Client: The target is a DUF305 domain-containing protein from Geodermatophilaceae: MILGDELRELPGPQHDGGPDTAADLRKMALHLETAAVLEMKARRTTDPAQVATLRRRAEQRRRQAARLRARLAASGAAVPGPVRSR

The starting nanobody, numbered sequentially along its chain, is: EVQLVESGGGLVQPGGSLRLSCAASGFISLFYAMSWVRQAPGKGLEWVATILGLTSITDYVDSVKGRFTISRDNAKKSLYLQMNSLRAEDTAVYYCAKGDVWRGYYAFDYRGQGTLVTVSS

Here is the predicted structure of the unmutated complex.
Amino acid sequence: MILGDELRELPGPQHDGGPDTAADLRKMALHLETAAVLEMKARRTTDPAQVATLRRRAEQRRRQAARLRARLAASGAAVPGPVRSR
Amino acid sequence: EVQLVESGGGLVQPGGSLRLSCAASGFISLFYAMSWVRQAPGKGLEWVATILGLTSITDYVDSVKGRFTISRDNAKKSLYLQMNSLRAEDTAVYYCAKGDVWRGYYAFDYRGQGTLVTVSS
């Protein structure tokens, strides 16, 4: 499920953080990586309409990841989130 | 605290090979892409390659595709760039960078101090 040395940020035994929390973390990561793959495709695409479509789909995936992040944060899980960029 | 430390740069002849390393700490790599970027003398930063955290899917700038390979070792918390068939235009300071996929591909929020690669006869 989690690859390599990836940190397991699961709630402790007194929380309802079993398989549902781990599944949501994995699903969030998959949405973010799907968005990255769509951006990779957009970079190699020349048709402006196709580029716009790919980037819209990437943004939809990032929104889905954000919904999962909010649910996890509300349950008290430590979750990665958007970081500042300039 | 995020820390990124590059090493492995040096002087190499055209056609030669070099392997760059980056020791990474202070973040959960599952949720972040890792990249190599470079800056040639007098130029801006150029993205070179990216590897995704969970799937390990990779992408490269066209000028290095087929010559450079990005990889990582999660047990050692290390990122690598194997550079083969080096050319003079590959001369640059190379930085490893932690990506920010939440704001789009190619955005990054941290980089190390860099390691110099000089390709010269």

Consultant: Every structure and outcome here is computed, and none rests on a measurement.

Client: True or false: relative to the start, Y32->K with A107->V would favor binding.

Consultant: False; predicted binding is far worse, so the start remains our reference. Binder Y32 in CDR1 only grazes target P80, and binder A107 in CDR3 has no stable target contact, yet the edited design cannot be placed with confidence. The pair may disturb the nanobody's own loops, though neither edit can be singled out.

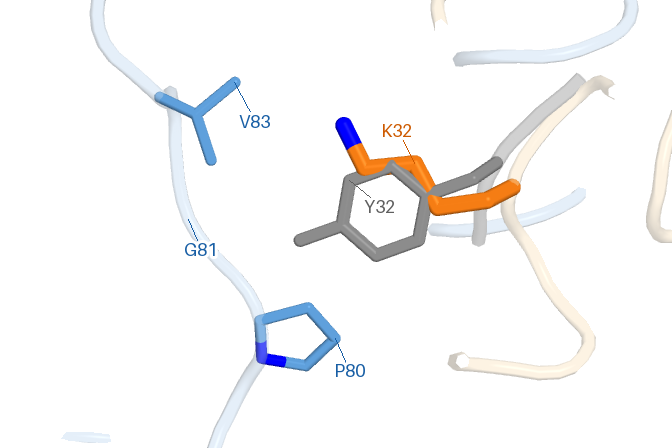
Y32->K laid onto the reference pose near target P80, G81 and V83, with the old side chain gray, the new one orange and target residues blue. Each close-up shows one of several predicted models, with close polar atoms joined by dashes; some don't hold up in repeat predictions, and the text doesn't count them.

Client: What verdict would you give L52->Y?

Consultant: Unfavorable; predicted binding goes down. Binder L52 in CDR2 rests against target E33, A36 and M40. Tyrosine trades M40 for target V37, the pose shifts, and binder W102 loses target A65, A66 and R69. The ring is probably too bulky to fit without displacing other parts of the interface.

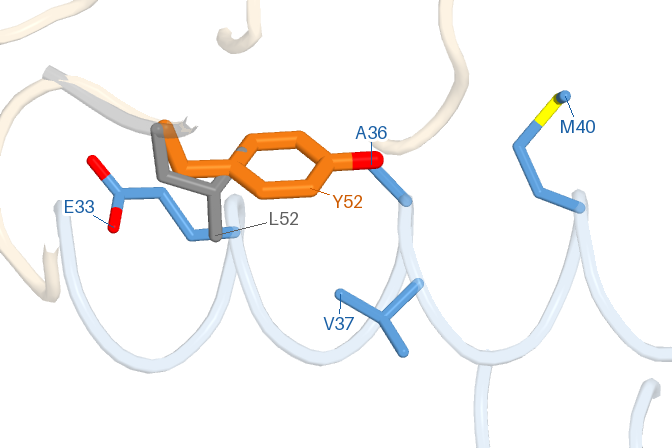
L52->Y beside target E33, A36, V37 and M40, with the old binder laid onto the new pose.

Client: Quick sanity check on F31->I: gain, loss, or wash?

Consultant: A predicted wash. Binder F31 in CDR1 touches target L25, M28, A29 and P80, whereas isoleucine keeps only A29. The ring's wider reach apparently adds little, and the reference stays as it is.

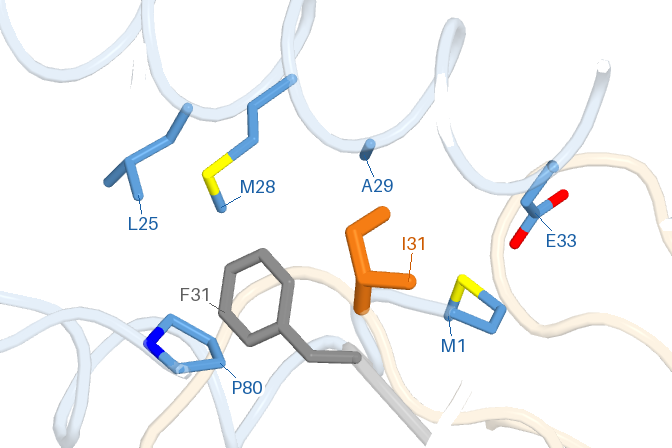
F31->I with target L25, M28, A29 and P80.

Client: Does S29->N sacrifice binding strength?

Consultant: No, predicted strength is about preserved. Binder S29 in CDR1 hydrogen-bonds to target E6, while asparagine finds no lasting partner. That bond seems to be worth little, as is common where water can take the partner's place. The reference keeps serine.

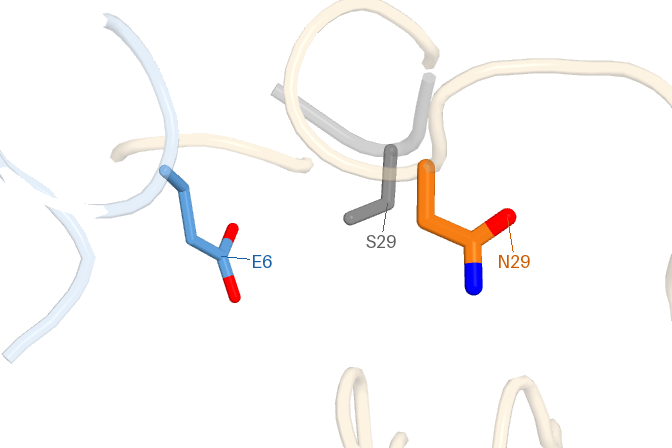
S29->N with target E6.

Client: True or false: Y32->E with L52->H would improve on the reference.

Consultant: False; the pair is predicted to weaken binding. Glutamate at binder position 32 gives up a faint touch on target P80. Histidine at 52 keeps target E33 and reaches V37, but leaves A36 and M40 as the pose shifts. Losing leucine's nonpolar packing is a plausible cause, although this design does not separate the edits.

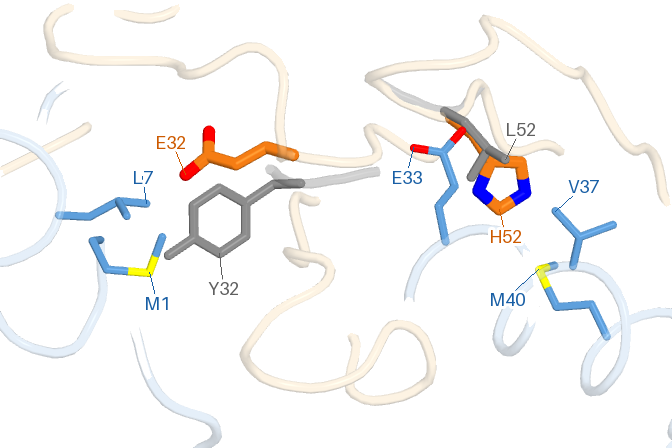
L52->H and Y32->E with target E33, V37 and M40, the old binder laid onto the new pose.

Client: What is your verdict on I28->F with W102->G?

Consultant: Unfavorable; modelled binding falls. Binder W102 in CDR3 lies against target M28, L32, A65, A66, R69, G81 and P82. Glycine has no side chain to fill that space and merely brushes target R62 and V83 in a shifted pose. In CDR1, phenylalanine loses binder I28's contact with target E9. I suspect the missing tryptophan matters more, but neither edit is isolated.

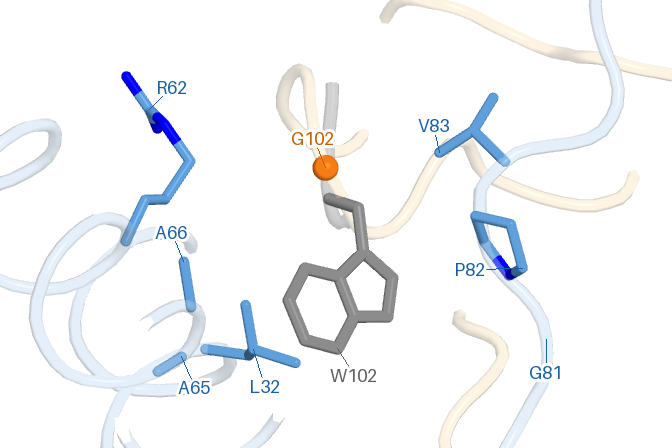
W102->G with target L32, R62, A65, A66 and G81 to V83.

Client: A quick check on V101->L: gain, loss, or wash?

Consultant: A predicted gain, and this design becomes the reference. Binder V101 in CDR3 touches target L32, and leucine extends that contact to E33. The pose adjusts, also bringing binder F31 against target L32. The extra carbon probably lets a nonpolar side chain cover more of the helix surface.

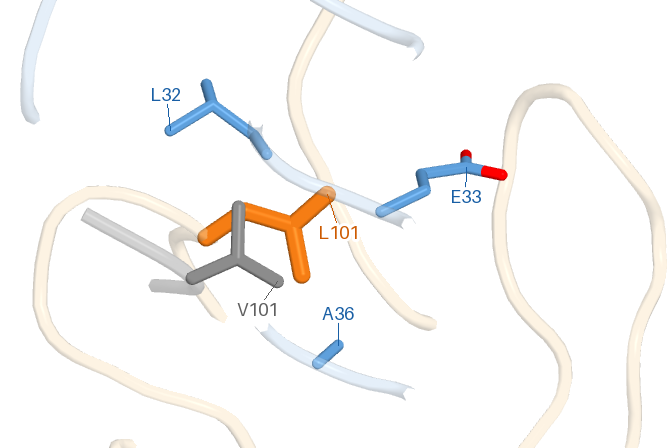
V101->L with target L32, E33 and A36.

Client: Does I28->L cost any binding strength?

Consultant: No, computed strength holds about level. In the new reference, binder I28 leans on target R84. Leucine only skims target M1, and binder L30 loses target L7. These contacts near the ends of the target chain appear dispensable. The edit is not carried forward from this design.

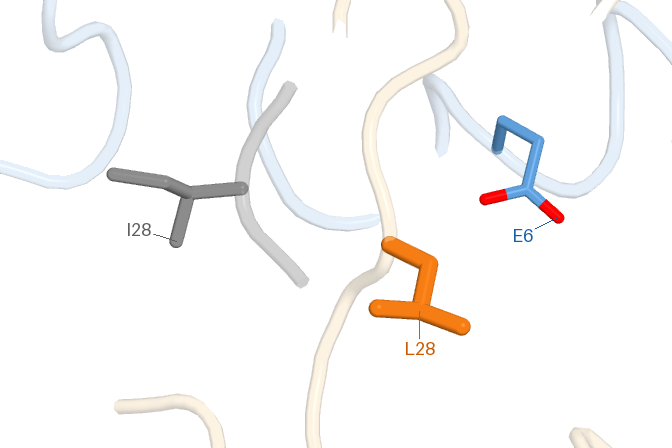
I28->L near target E6, with the old binder laid onto the new pose.

Client: True or false: L54->S would favor binding over the reference.

Consultant: False; it is expected to disfavor binding. Binder L54 in CDR2 nestles against target L3, A29 and L30, while its backbone hydrogen-bonds to target E33. Serine keeps the backbone bond but loses the packing, which suggests that the hydrophobic side chain makes its own contribution.

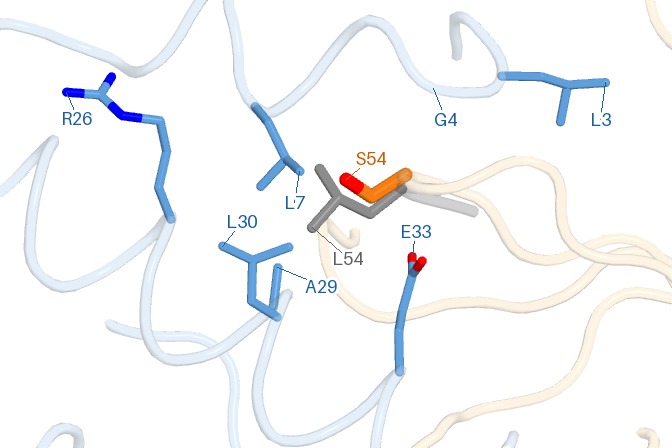
L54->S with target L3, A29, L30 and E33.

Client: How would you judge Y105->P?

Consultant: Favorable; predicted binding goes up, and the reference now carries both V101->L and Y105->P. Binder Y105 in CDR3 contacts target A36 and M40 and makes a backbone hydrogen bond to E39. Proline gives up that bond but sits against all three residues. Binder Y106 also gains target M40, while binder W102 loses target M28. Proline's compact ring may fit the helix well while holding the loop in a useful shape.

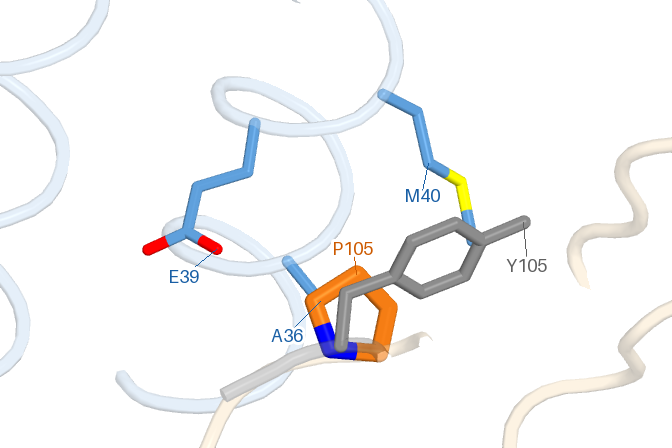
Y105->P with target A36, E39 and M40.

Client: L54->R together with T55->R: gain, loss, or wash?

Consultant: A predicted loss. Arginine at binder position 54 keeps the backbone bond to target E33 and lies against it, but leaves target A29 and L30. Arginine at 55 loses threonine's backbone and side-chain hydrogen bonds to E33, and binder G53 loses its bond too. Positive charge near this glutamate seems a poor substitute for a closely fitted CDR2, though each edit's share is unknown.

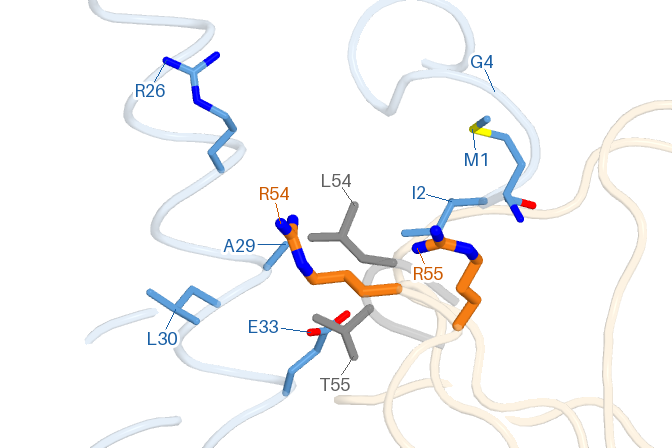
L54->R and T55->R with target R26, A29, L30 and E33.

Client: Does I28->L with S29->F sacrifice binding strength?

Consultant: No, predicted strength improves, and both edits join the reference. Binder I28 only grazes target I2 beforehand, and neither binder S29 nor the new residues hold a steady target contact. The pose shifts so that binder L54 packs against target E33, while binder F31 loses target M28 and L32, and binder L30 loses target L7. These contacts do not explain the gain. I28->L alone is neutral on an earlier reference, but S29->F is not isolated, so the credit stays with the pair.

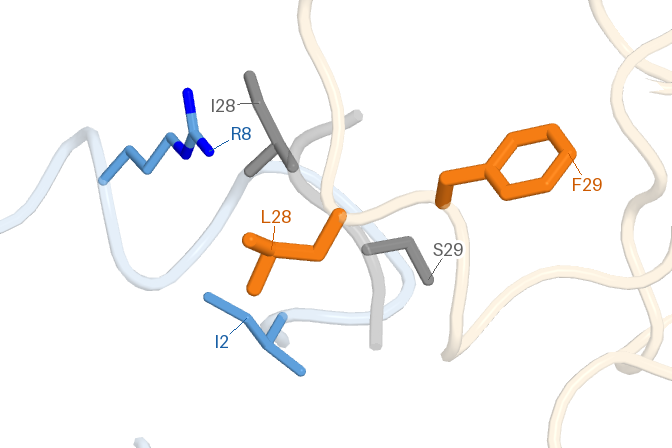
I28->L and S29->F near target I2 and R8, with the old binder laid onto the new pose.

Client: True or false: L52->R with P105->I would favor binding.

Consultant: False; predicted binding is far worse, and no reliable pose emerges. Binder L52 and P105 both press on target A36 and M40, with L52 also touching E33 and P105 touching E39. Putting a long charged side chain at this nonpolar patch while removing proline's constraint may disrupt it from both sides.

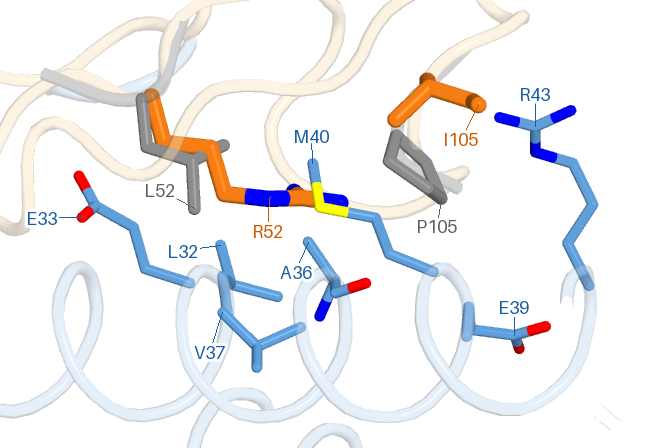
L52->R and P105->I laid onto the reference pose near target E33, A36, E39 and M40.

Client: What verdict does Y32->N get?

Consultant: Neutral; computed binding is about flat, and the reference stands. Binder Y32 has no stable target contact here. Asparagine just brushes target P80, and binder L28 picks up target E6. The aromatic ring at binder position 32 therefore seems unnecessary for binding in this setting.

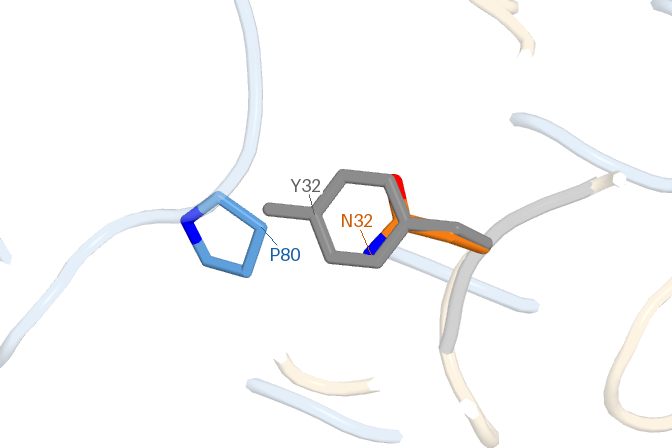
Y32->N near target P80, with the old binder laid onto the new pose.

Client: Quick sanity check on G26->R: gain, loss, or wash?

Consultant: A wash in the predictions, so glycine stays. Neither residue at this CDR1 position engages the target, which presumably leaves the added charge with little to do. Binder L28 again picks up target E6 without evident benefit.

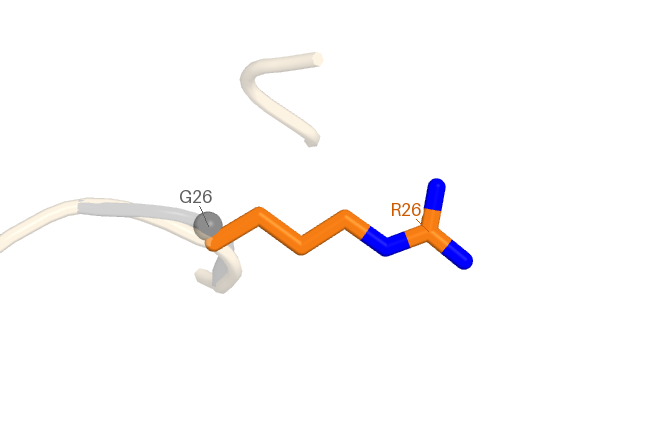
G26->R with the old binder laid onto the new pose and no target residue close enough to draw.

Client: Does L101->K sacrifice binding strength?

Consultant: Yes, predicted strength drops sharply. Binder L101 rests on target L32 and E33. Lysine still touches L32 and even forms a salt bridge with E33, though binder L54 loses target L30. The contacts alone do not account for so large a drop. A likely reason is that stripping water from lysine's charge costs more than the salt bridge repays, especially where CDR2 already hydrogen-bonds to that glutamate.

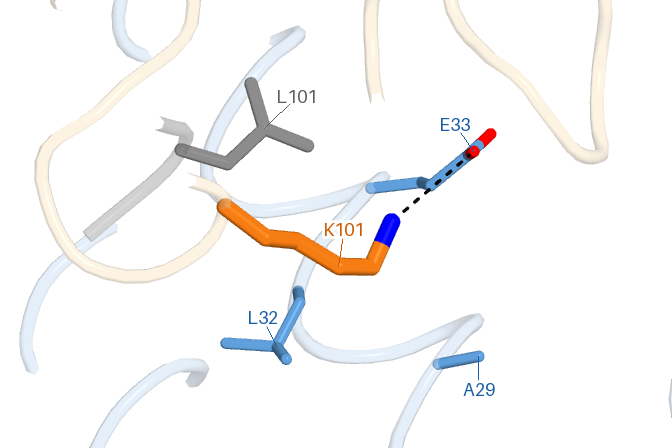
L101->K with target A29, L32 and E33, the old binder laid onto the new pose.

Client: True or false: relative to the reference, L52->I would favor binding.

Consultant: False; modelled binding weakens. Isoleucine keeps target E33 and M40 but loses A36, and a new contact between binder Y106 and target M40 does not compensate. Isoleucine matches leucine in size but branches closer to the backbone, so shape appears to matter here as well as hydrophobicity.

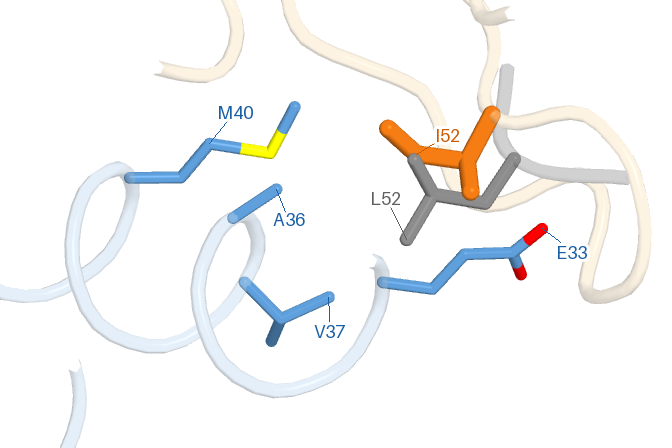
L52->I with target E33, A36, V37 and M40.

Client: What verdict would you give I57->W?

Consultant: Unfavorable; predicted binding goes down. Binder I57 in CDR2 touches target V37, and tryptophan adds M40. Binder T50 and Y106 also gain that methionine, but binder L52 loses it. The large ring may rearrange the packing at L52's expense, so extra contacts need not mean a better fit.

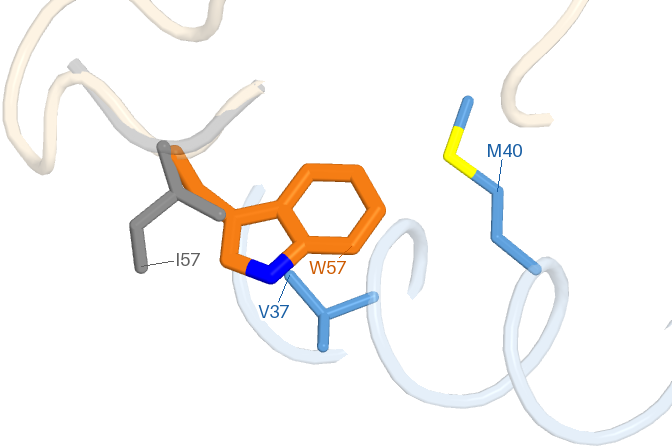
I57->W with target V37 and M40, the old binder laid onto the new pose.

Client: Which design comes out best overall?

Consultant: The one carrying I28->L, S29->F, V101->L and Y105->P. It has a confidently modelled interface and is predicted to bind far better than the start: EVQLVESGGGLVQPGGSLRLSCAASGFLFLFYAMSWVRQAPGKGLEWVATILGLTSITDYVDSVKGRFTISRDNAKKSLYLQMNSLRAEDTAVYYCAKGDLWRGPYAFDYRGQGTLVTVSS

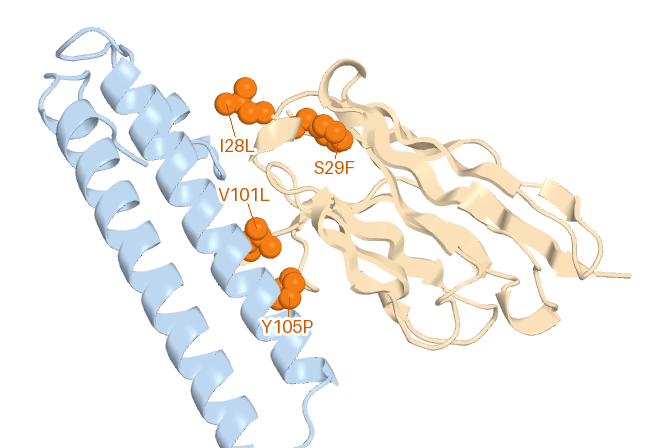
The whole final complex, with the target pale blue, the binder pale orange and the side chains that differ from the start as orange spheres.

Client: So what does this target want from a binder?

Consultant: The predictions favor closely fitted nonpolar side chains along the target's helical face from A29 to M40. On the binder, that means leucine at 52 against target A36 and M40, leucine at 54 against A29 and L30, and isoleucine at 57 against V37. In CDR3, they favor leucine at 101 against target L32 and E33, and proline at 105 against A36, E39 and M40. Binder W102 reaches across to target A65, A66 and R69 and is probably worth keeping.

The modelled polar anchors are hydrogen bonds from binder G53, L54 and T55 to target E33, and salt bridges from binder D59 to target R43 and R44, though no edit tests D59. CDR1 tolerates several single edits, and the L28 and F29 pair is favored for reasons that remain unclear.

The predictions disfavor lysine at binder position 101, serine at 54, bulky aromatics at 52 or 57, and even isoleucine at 52. They also argue against crowding target E33 with positive charges at the expense of the packing and hydrogen bonds around it.